Mutating a nanobody against an Actinoplanes family I36 peptidase inhibitor

The target is a peptidase inhibitor of family I36 from Actinoplanes.

Target sequence: MRSKIRLRWLASPVVSLMCVAGIQAPAYAANDVVKCNLTPSGGPHCQTGTISPNSSGHWIRVYAVNVQYVAVRDSDTNVRVFYNAAGSVGPVAVYGLYGRYYASAARNGNSAGFVQICNYTDVHGEPCVVF

Starting nanobody, numbered sequentially along the chain like the target: QVQLQESGGGLVQPGGSLRLSCAASGSISSFLLMGWYRQAPGKQRELVAAIAIGGTTIYADSVKGRFTISRDNAKNTVYLQMNSLKPEDTAVYYCTALSSTTLGKYWGQGTQVTVSS

Predicted starting complex, target first:
Amino acid sequence: MRSKIRLRWLASPVVSLMCVAGIQAPAYAANDVVKCNLTPSGGPHCQTGTISPNSSGHWIRVYAVNVQYVAVRDSDTNVRVFYNAAGSVGPVAVYGLYGRYYASAARNGNSAGFVQICNYTDVHGEPCVVF
Amino acid sequence: QVQLQESGGGLVQPGGSLRLSCAASGSISSFLLMGWYRQAPGKQRELVAAIAIGGTTIYADSVKGRFTISRDNAKNTVYLQMNSLKPEDTAVYYCTALSSTTLGKYWGQGTQVTVSS
């Protein structure tokens, strides 16, 4: 039996665990962008929140400015799917992604920088750059 | 404090060109990222172009090949060369910048660009 969904008032043993945590989100990744900032007064590293890849193309776009290095990792397996140490990178897409991901970066000396990752191209085809 | 002042907007016919400038004044700081947003009446503000302190550039797809962003770090000035202008480029263009030390964000007051016959 797939579900006794009319049974919202009454939690079923196994299925209710999922229902208690709230509504199962749609399979689509929401359009999302996450960023972390590096400043001289902050710590030497930063880490973004996690995002899912673009639901159609299974990619994440990486944009980093004035960082010592940037890495993108699967948040569950910790596998590194992207690395660059040239100071700034992108926007550039990383393909073949099916997990959830975060970016991390290190401050470049005593100057400000940031990294962001995103999973969408806006309605004008622009990279998801957030100032 | 820092102020951004745009110049170079105006009225131009389709196919024409304009060059926008944005100069920073006040307490001098270097900028990690400088760029241009635009807003047409009734629409959301959108990114047009950005340029990082190292020279890396970003363009909206709608302006690629027609617009060129550049910066003069010594003058704390960013430029937007706009060629092959179309009526849909009509908007107020805003300069924006991020401080290279604090990531503080600054906006200009905007300059009107109107592309019309």

All structures and effects described here are computed predictions for the binding interface, and none has been measured.

Q: With the starting design as the reference, what does L98P in the binder's CDR3 do?

A: It is predicted to destabilize the complex severely. Binder L98 rests against the aromatic ring of target F131, whereas the proline mutant cannot be placed on the target with confidence. Proline has a shorter reach, restricts the backbone and lacks an amide hydrogen, so it may distort CDR3 as well as give up the contact.

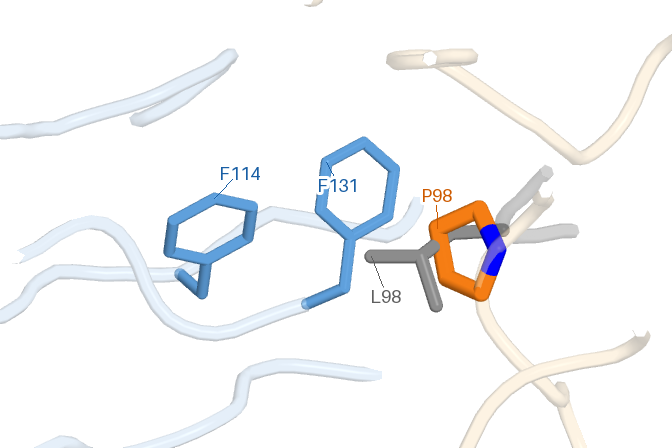
L98P overlaid on the reference pose near target F114 and F131, with the old side chain gray, the new one orange and target residues blue. Only one of the repeated predictions is pictured each time, with dashes for its possible hydrogen bonds; the discussion ignores those that don't recur across predictions.

Q: What happens with L33A in CDR1?

A: The result is a predicted loss. Binder L33 touches both F114 and F131 of the target, while alanine reaches only F131. Binder Y37 also loses F131, and new contacts from binder L98 to target F114 and binder I53 to target N66 do not compensate. A methyl group is probably too small to fill the space between the phenylalanines.

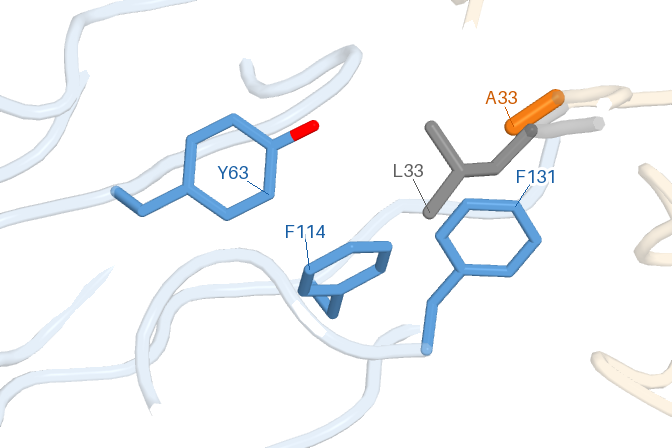
L33A with target Y63, F114 and F131.

Q: How does T101G in CDR3 compare with the reference?

A: It is predicted to stabilize the complex. Threonine and glycine alike only graze target T39, P40 and A112, so the changes lie nearby: binder L98 gains target F114, while binder S100 gives up a backbone hydrogen bond to target A112. Glycine's flexibility may let the loop settle more closely against the aromatic patch. This mutant becomes the reference.

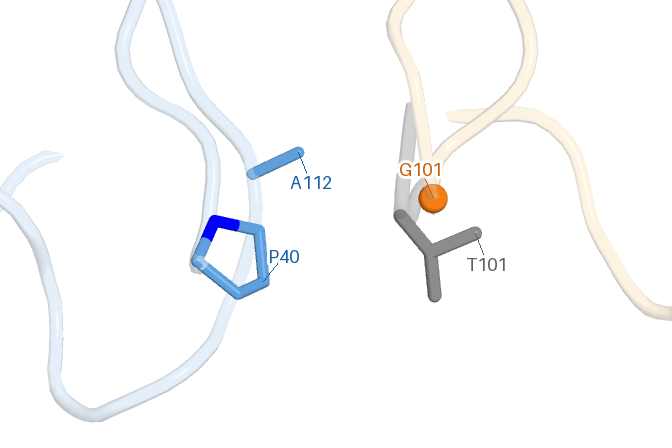
T101G beside target P40 and A112.

Q: What is the effect of T56F/I58F in CDR2?

A: Predicted stability is essentially unchanged. Binder T56 only brushes target G90, whereas F56 lies against target S88 and V89. Binder F58 keeps the isoleucine's contacts with target P91 and V129 but trades Y63 for E126. Elsewhere, binder Y37 gains a hydrogen bond to the target F131 backbone, and binder A60 loses target E126. The gains and losses may cancel, and the reference stays.

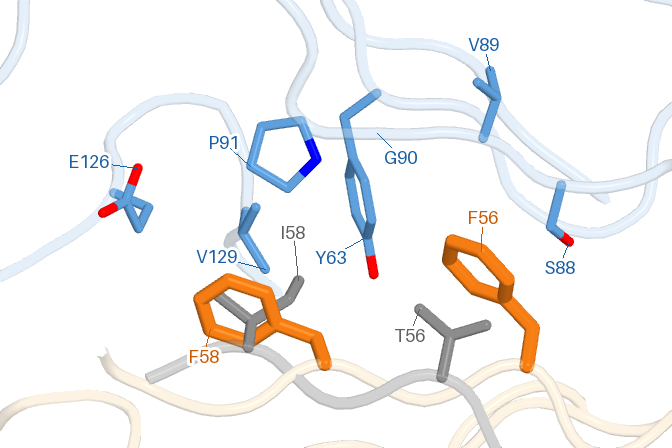
T56F/I58F with target Y63, S88, V89, P91, E126 and V129.

Q: How does I58S/L98T, in CDR2 and CDR3, fare?

A: The pair is predicted to destabilize the complex. Binder I58 covers target Y63, P91 and V129, but serine barely reaches the last two. Binder L98 covers target F114 and F131, but threonine just skims F131. Both mutations put a small polar group where a larger one was burying nonpolar surface, so either could be responsible. Neither is kept.

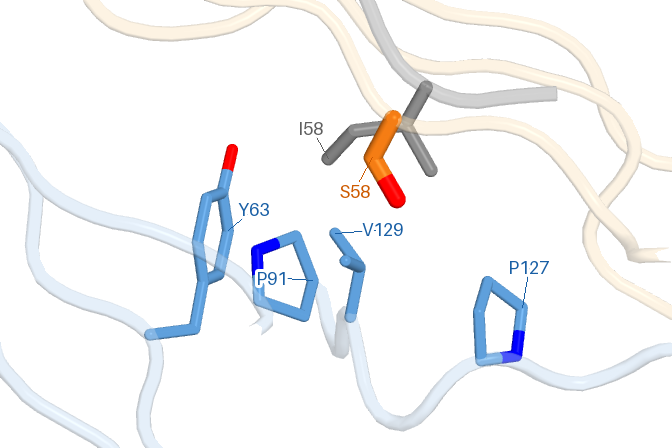
I58S with target Y63, P91, P127 and V129.

Q: What follows from T56I in CDR2 together with K105R in CDR3?

A: A large predicted loss follows. Binder I56 gains target S88 and V89, and binder R105 retains the lysine's contact with target F131 while adding a hydrogen bond to its backbone. Binder L98 does lose target F114, but most changes look favorable, and the contacts do not explain so large a drop. The reference stands.

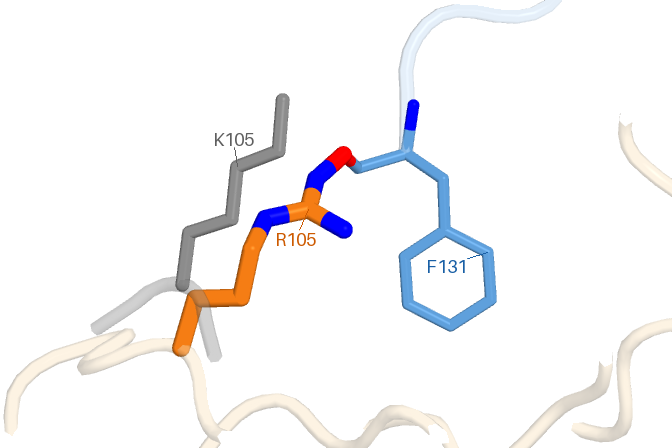
K105R beside target F131.

Q: What does the isomer swap L33I do in CDR1?

A: It gives a predicted loss. Binder I33 still meets target F114 and F131 and even adds V65, while binder A60 loses target E126. Isoleucine branches closer to the backbone than leucine and may fit less comfortably between the rings. Taken with L33A, this suggests that both size and shape matter here, and leucine stays.

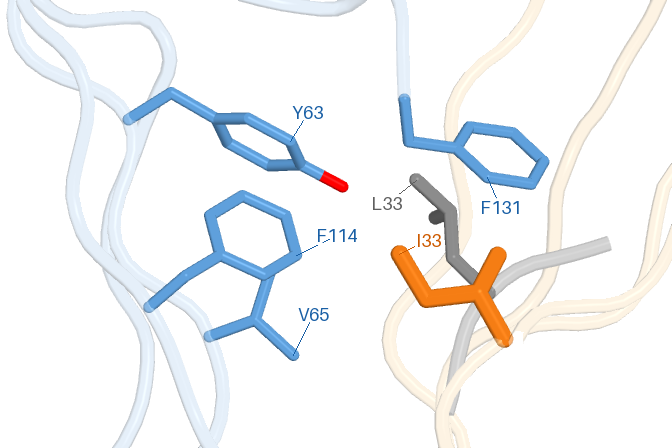
L33I with target Y63, V65, F114 and F131.

Q: What about I53T in CDR2?

A: The complex is predicted to be strongly destabilized. Neither residue holds a steady contact with the target, and the only change is that binder L47 gains target F131, so the contacts offer no explanation. Isoleucine might help hold the binder's own loops in shape, and it is retained.

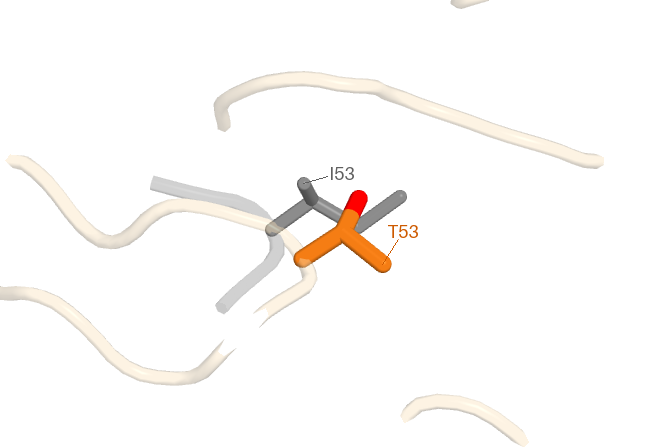
I53T, with no target residue near enough to be drawn.

Q: How does the CDR2 mutant T56F/I58R compare?

A: This one brings a predicted gain. Binder F56 again reaches target S88 and V89. Binder R58 preserves the packing against target Y63 and P91, and replaces the nonpolar contact with V129 by a hydrogen bond to its backbone. In the binder's framework, Y37 bonds to the target F131 backbone, Q44 touches target V123 and forms a backbone hydrogen bond with H124, and E46 no longer sits near the like-charged target E126.

Since T56F/I58F was neutral against the same reference, arginine is what separates these mutants. Its long stem can cover nonpolar surface while its tip donates hydrogen bonds, a combination that seems to suit this site. Both mutations enter the reference.

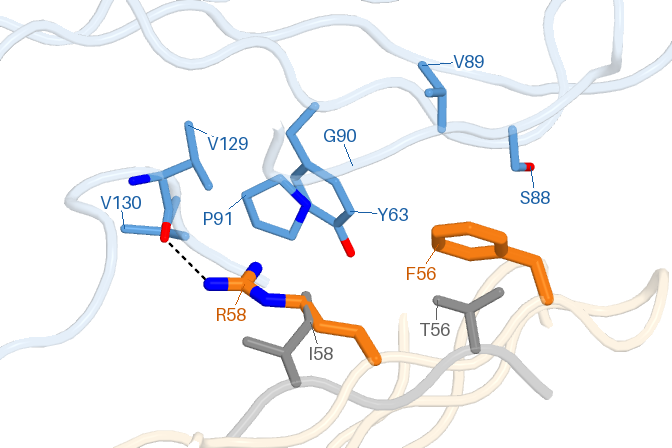
T56F/I58R with target Y63, S88, V89, P91 and V129.

Q: What comes of L32R in CDR1 combined with T96D in CDR3?

A: The predicted loss is severe, and no reliable binding arrangement emerges. In the reference, binder L32 nestles against target V65, N66, A112, G113 and F114, and binder T96 touches target F131. Each mutation brings a charge onto largely nonpolar surface, where shedding water is probably costly. Their shares of the loss cannot be separated, and both are dropped.

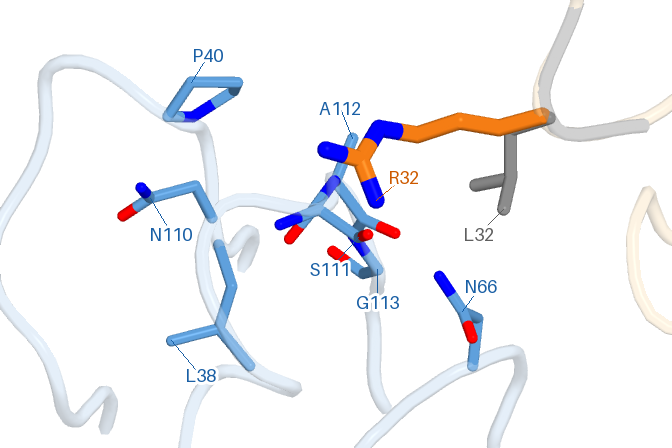
L32R overlaid on the reference pose, near target L38, P40, N66, A112 and G113.

Q: How does L33I fare alongside A52L in CDR2?

A: Together they are predicted to destabilize the complex greatly. Binder I33 keeps target F114 and F131, and binder L52 presses on target V65, which alanine hardly reached. However, binder L32 loses target A112 and binder Q44 loses target V123 and H124, although binder E46 and S100 gain hydrogen bonds. The extra bulk may shift the binder, but L33I was already unfavorable in an earlier reference, so A52L cannot take all the blame. Neither is adopted.

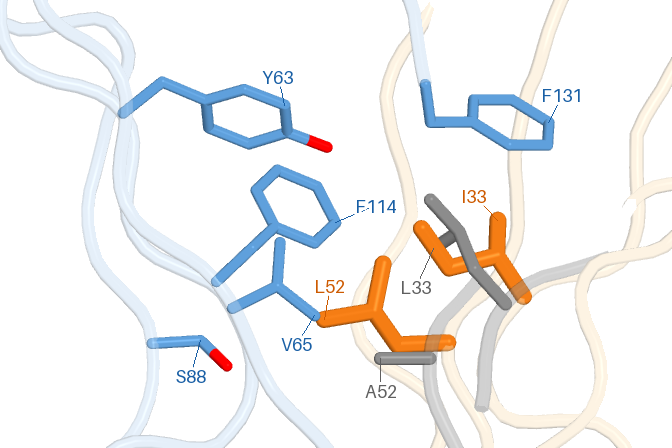
L33I/A52L with target Y63, V65, S88, F114 and F131.

Q: What does R58M do in CDR2?

A: A loss is predicted. Binder M58 lies against target Y63, P91 and V129, but cannot make arginine's hydrogen bond to the V129 backbone. Binder Q44 also lets go of target V123 and H124. Because methionine offers a similarly long, flexible stem, the comparison suggests that arginine's charged tip matters. R58 remains.

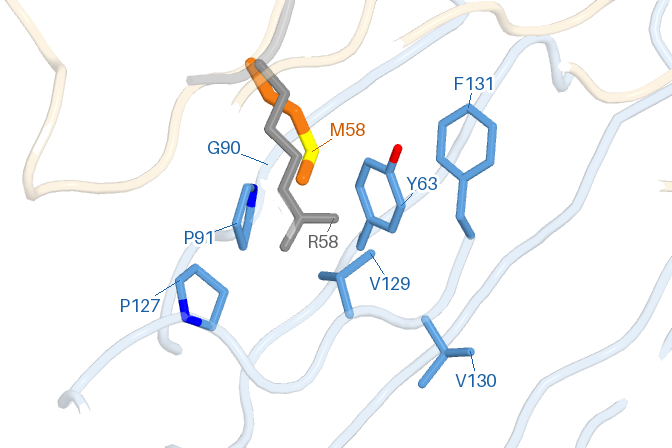
R58M with target Y63, P91, P127, V129 and F131.

Q: What is the outcome of L33A/G101Y, in CDR1 and CDR3?

A: It is a large predicted loss, with no dependable placement on the target. The mutant removes the leucine that spans target F114 and F131, and puts a bulky ring where glycine skirted target T39 and P40. L33A alone weakened the predicted complex earlier but still allowed docking, so tyrosine may add crowding or loop strain. The reference is unchanged.

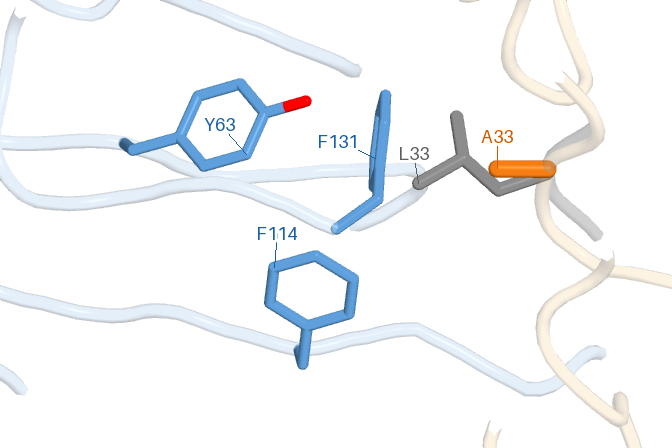
L33A, from the L33A/G101Y mutant, with target Y63, F114 and F131.

Q: What happens when M34V in CDR1 is paired with R58V?

A: The mutant is predicted to be far less stable in complex. Binder M34 only brushes target F131, and V34 has no steady target contact. Binder V58 touches target P91 and V129 but loses Y63 and the backbone hydrogen bond, and binder Q44 again disengages. Binder F56 spreads onto target Y63 and G90 without rescuing the result. The loss fits a need for length and a hydrogen bond donor at position 58, though M34V could also disturb the binder's core. Both are discarded.

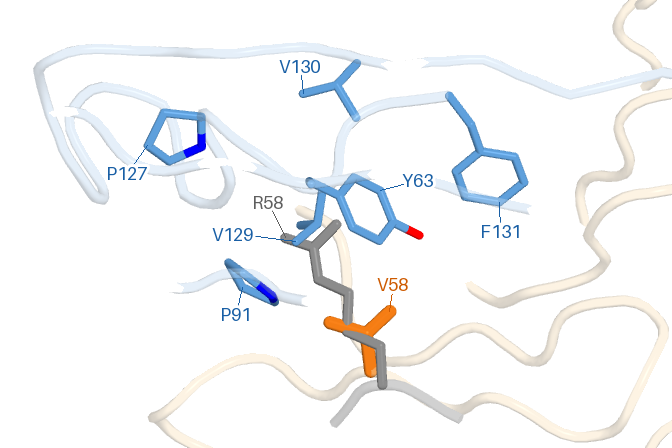
R58V with target Y63, P91, P127, V129 and F131.

Q: What does M34F/F56Y/T96W, with a mutation in each CDR, do?

A: It is predicted to stabilize the complex. Binder Y56 keeps target S88 and V89 and adds a hydrogen bond to the G90 backbone, as its hydroxyl allows. Binder W96 offers target F131 a broad ring in place of threonine, while binder F34 has no steady target contact.

Binder R58 trades its bond to target V129 for a salt bridge with E126 and hydrogen bonds to the P127 and C128 backbone. Binder A50 loses target F131, and binder Y37 loses its hydrogen bond there. Better polar pairing and aromatic packing plausibly outweigh these losses, but no mutation can be credited alone. All three are carried forward.

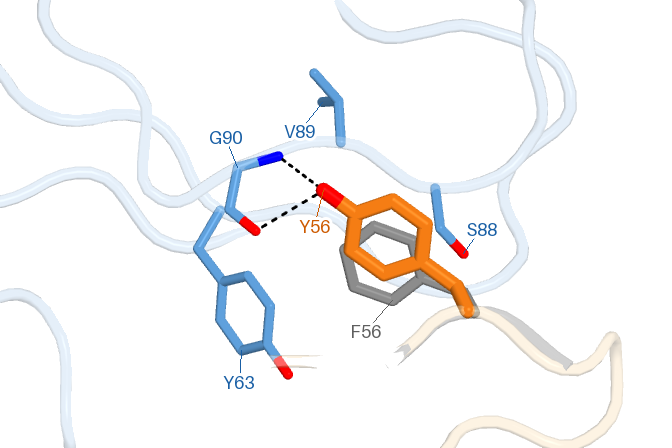
F56Y with target Y63, S88, V89 and G90.

The best design overall carries M34F/T56Y/I58R/T96W/T101G relative to the start, with a large predicted gain and a confidently modelled interface.

Final sequence: QVQLQESGGGLVQPGGSLRLSCAASGSISSFLLFGWYRQAPGKQRELVAAIAIGGYTRYADSVKGRFTISRDNAKNTVYLQMNSLKPEDTAVYYCWALSSGTLGKYWGQGTQVTVSS

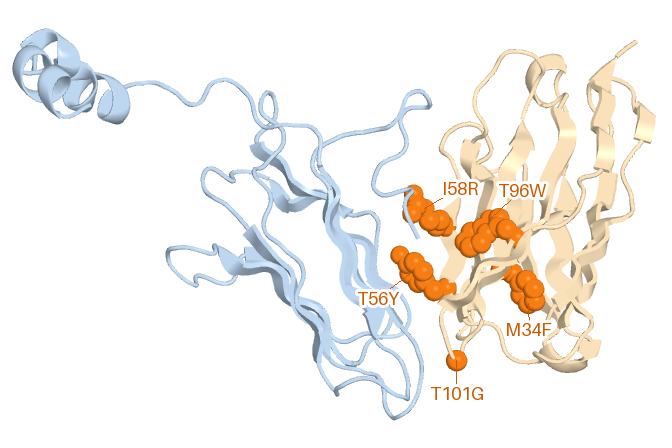
The final complex, with the target pale blue, the binder pale orange and the side chains that differ from the start as orange spheres.

The predictions favor nonpolar cover for target F114 and F131. Binder L32 and L33 supply it at F114, while L33, Y37, L47 and W96 surround F131. In CDR3 they favor keeping leucine at 98 and using flexible glycine at 101.

In CDR2 they favor arginine at 58, long enough to lie across target Y63 and P91 and able to bond to the stretch from E126 to V129. Tyrosine at 56 suits target S88 through G90, although, like F34 and W96, it is supported only in combination.

The predictions argue against shrinking or reshaping binder L33, proline at 98, threonine at 53 and giving up R58. With less certainty, because these mutations came in pairs, they also disfavor charges at binder positions 32 and 96, extra bulk at 52 and 101, and the combination T56I/K105R.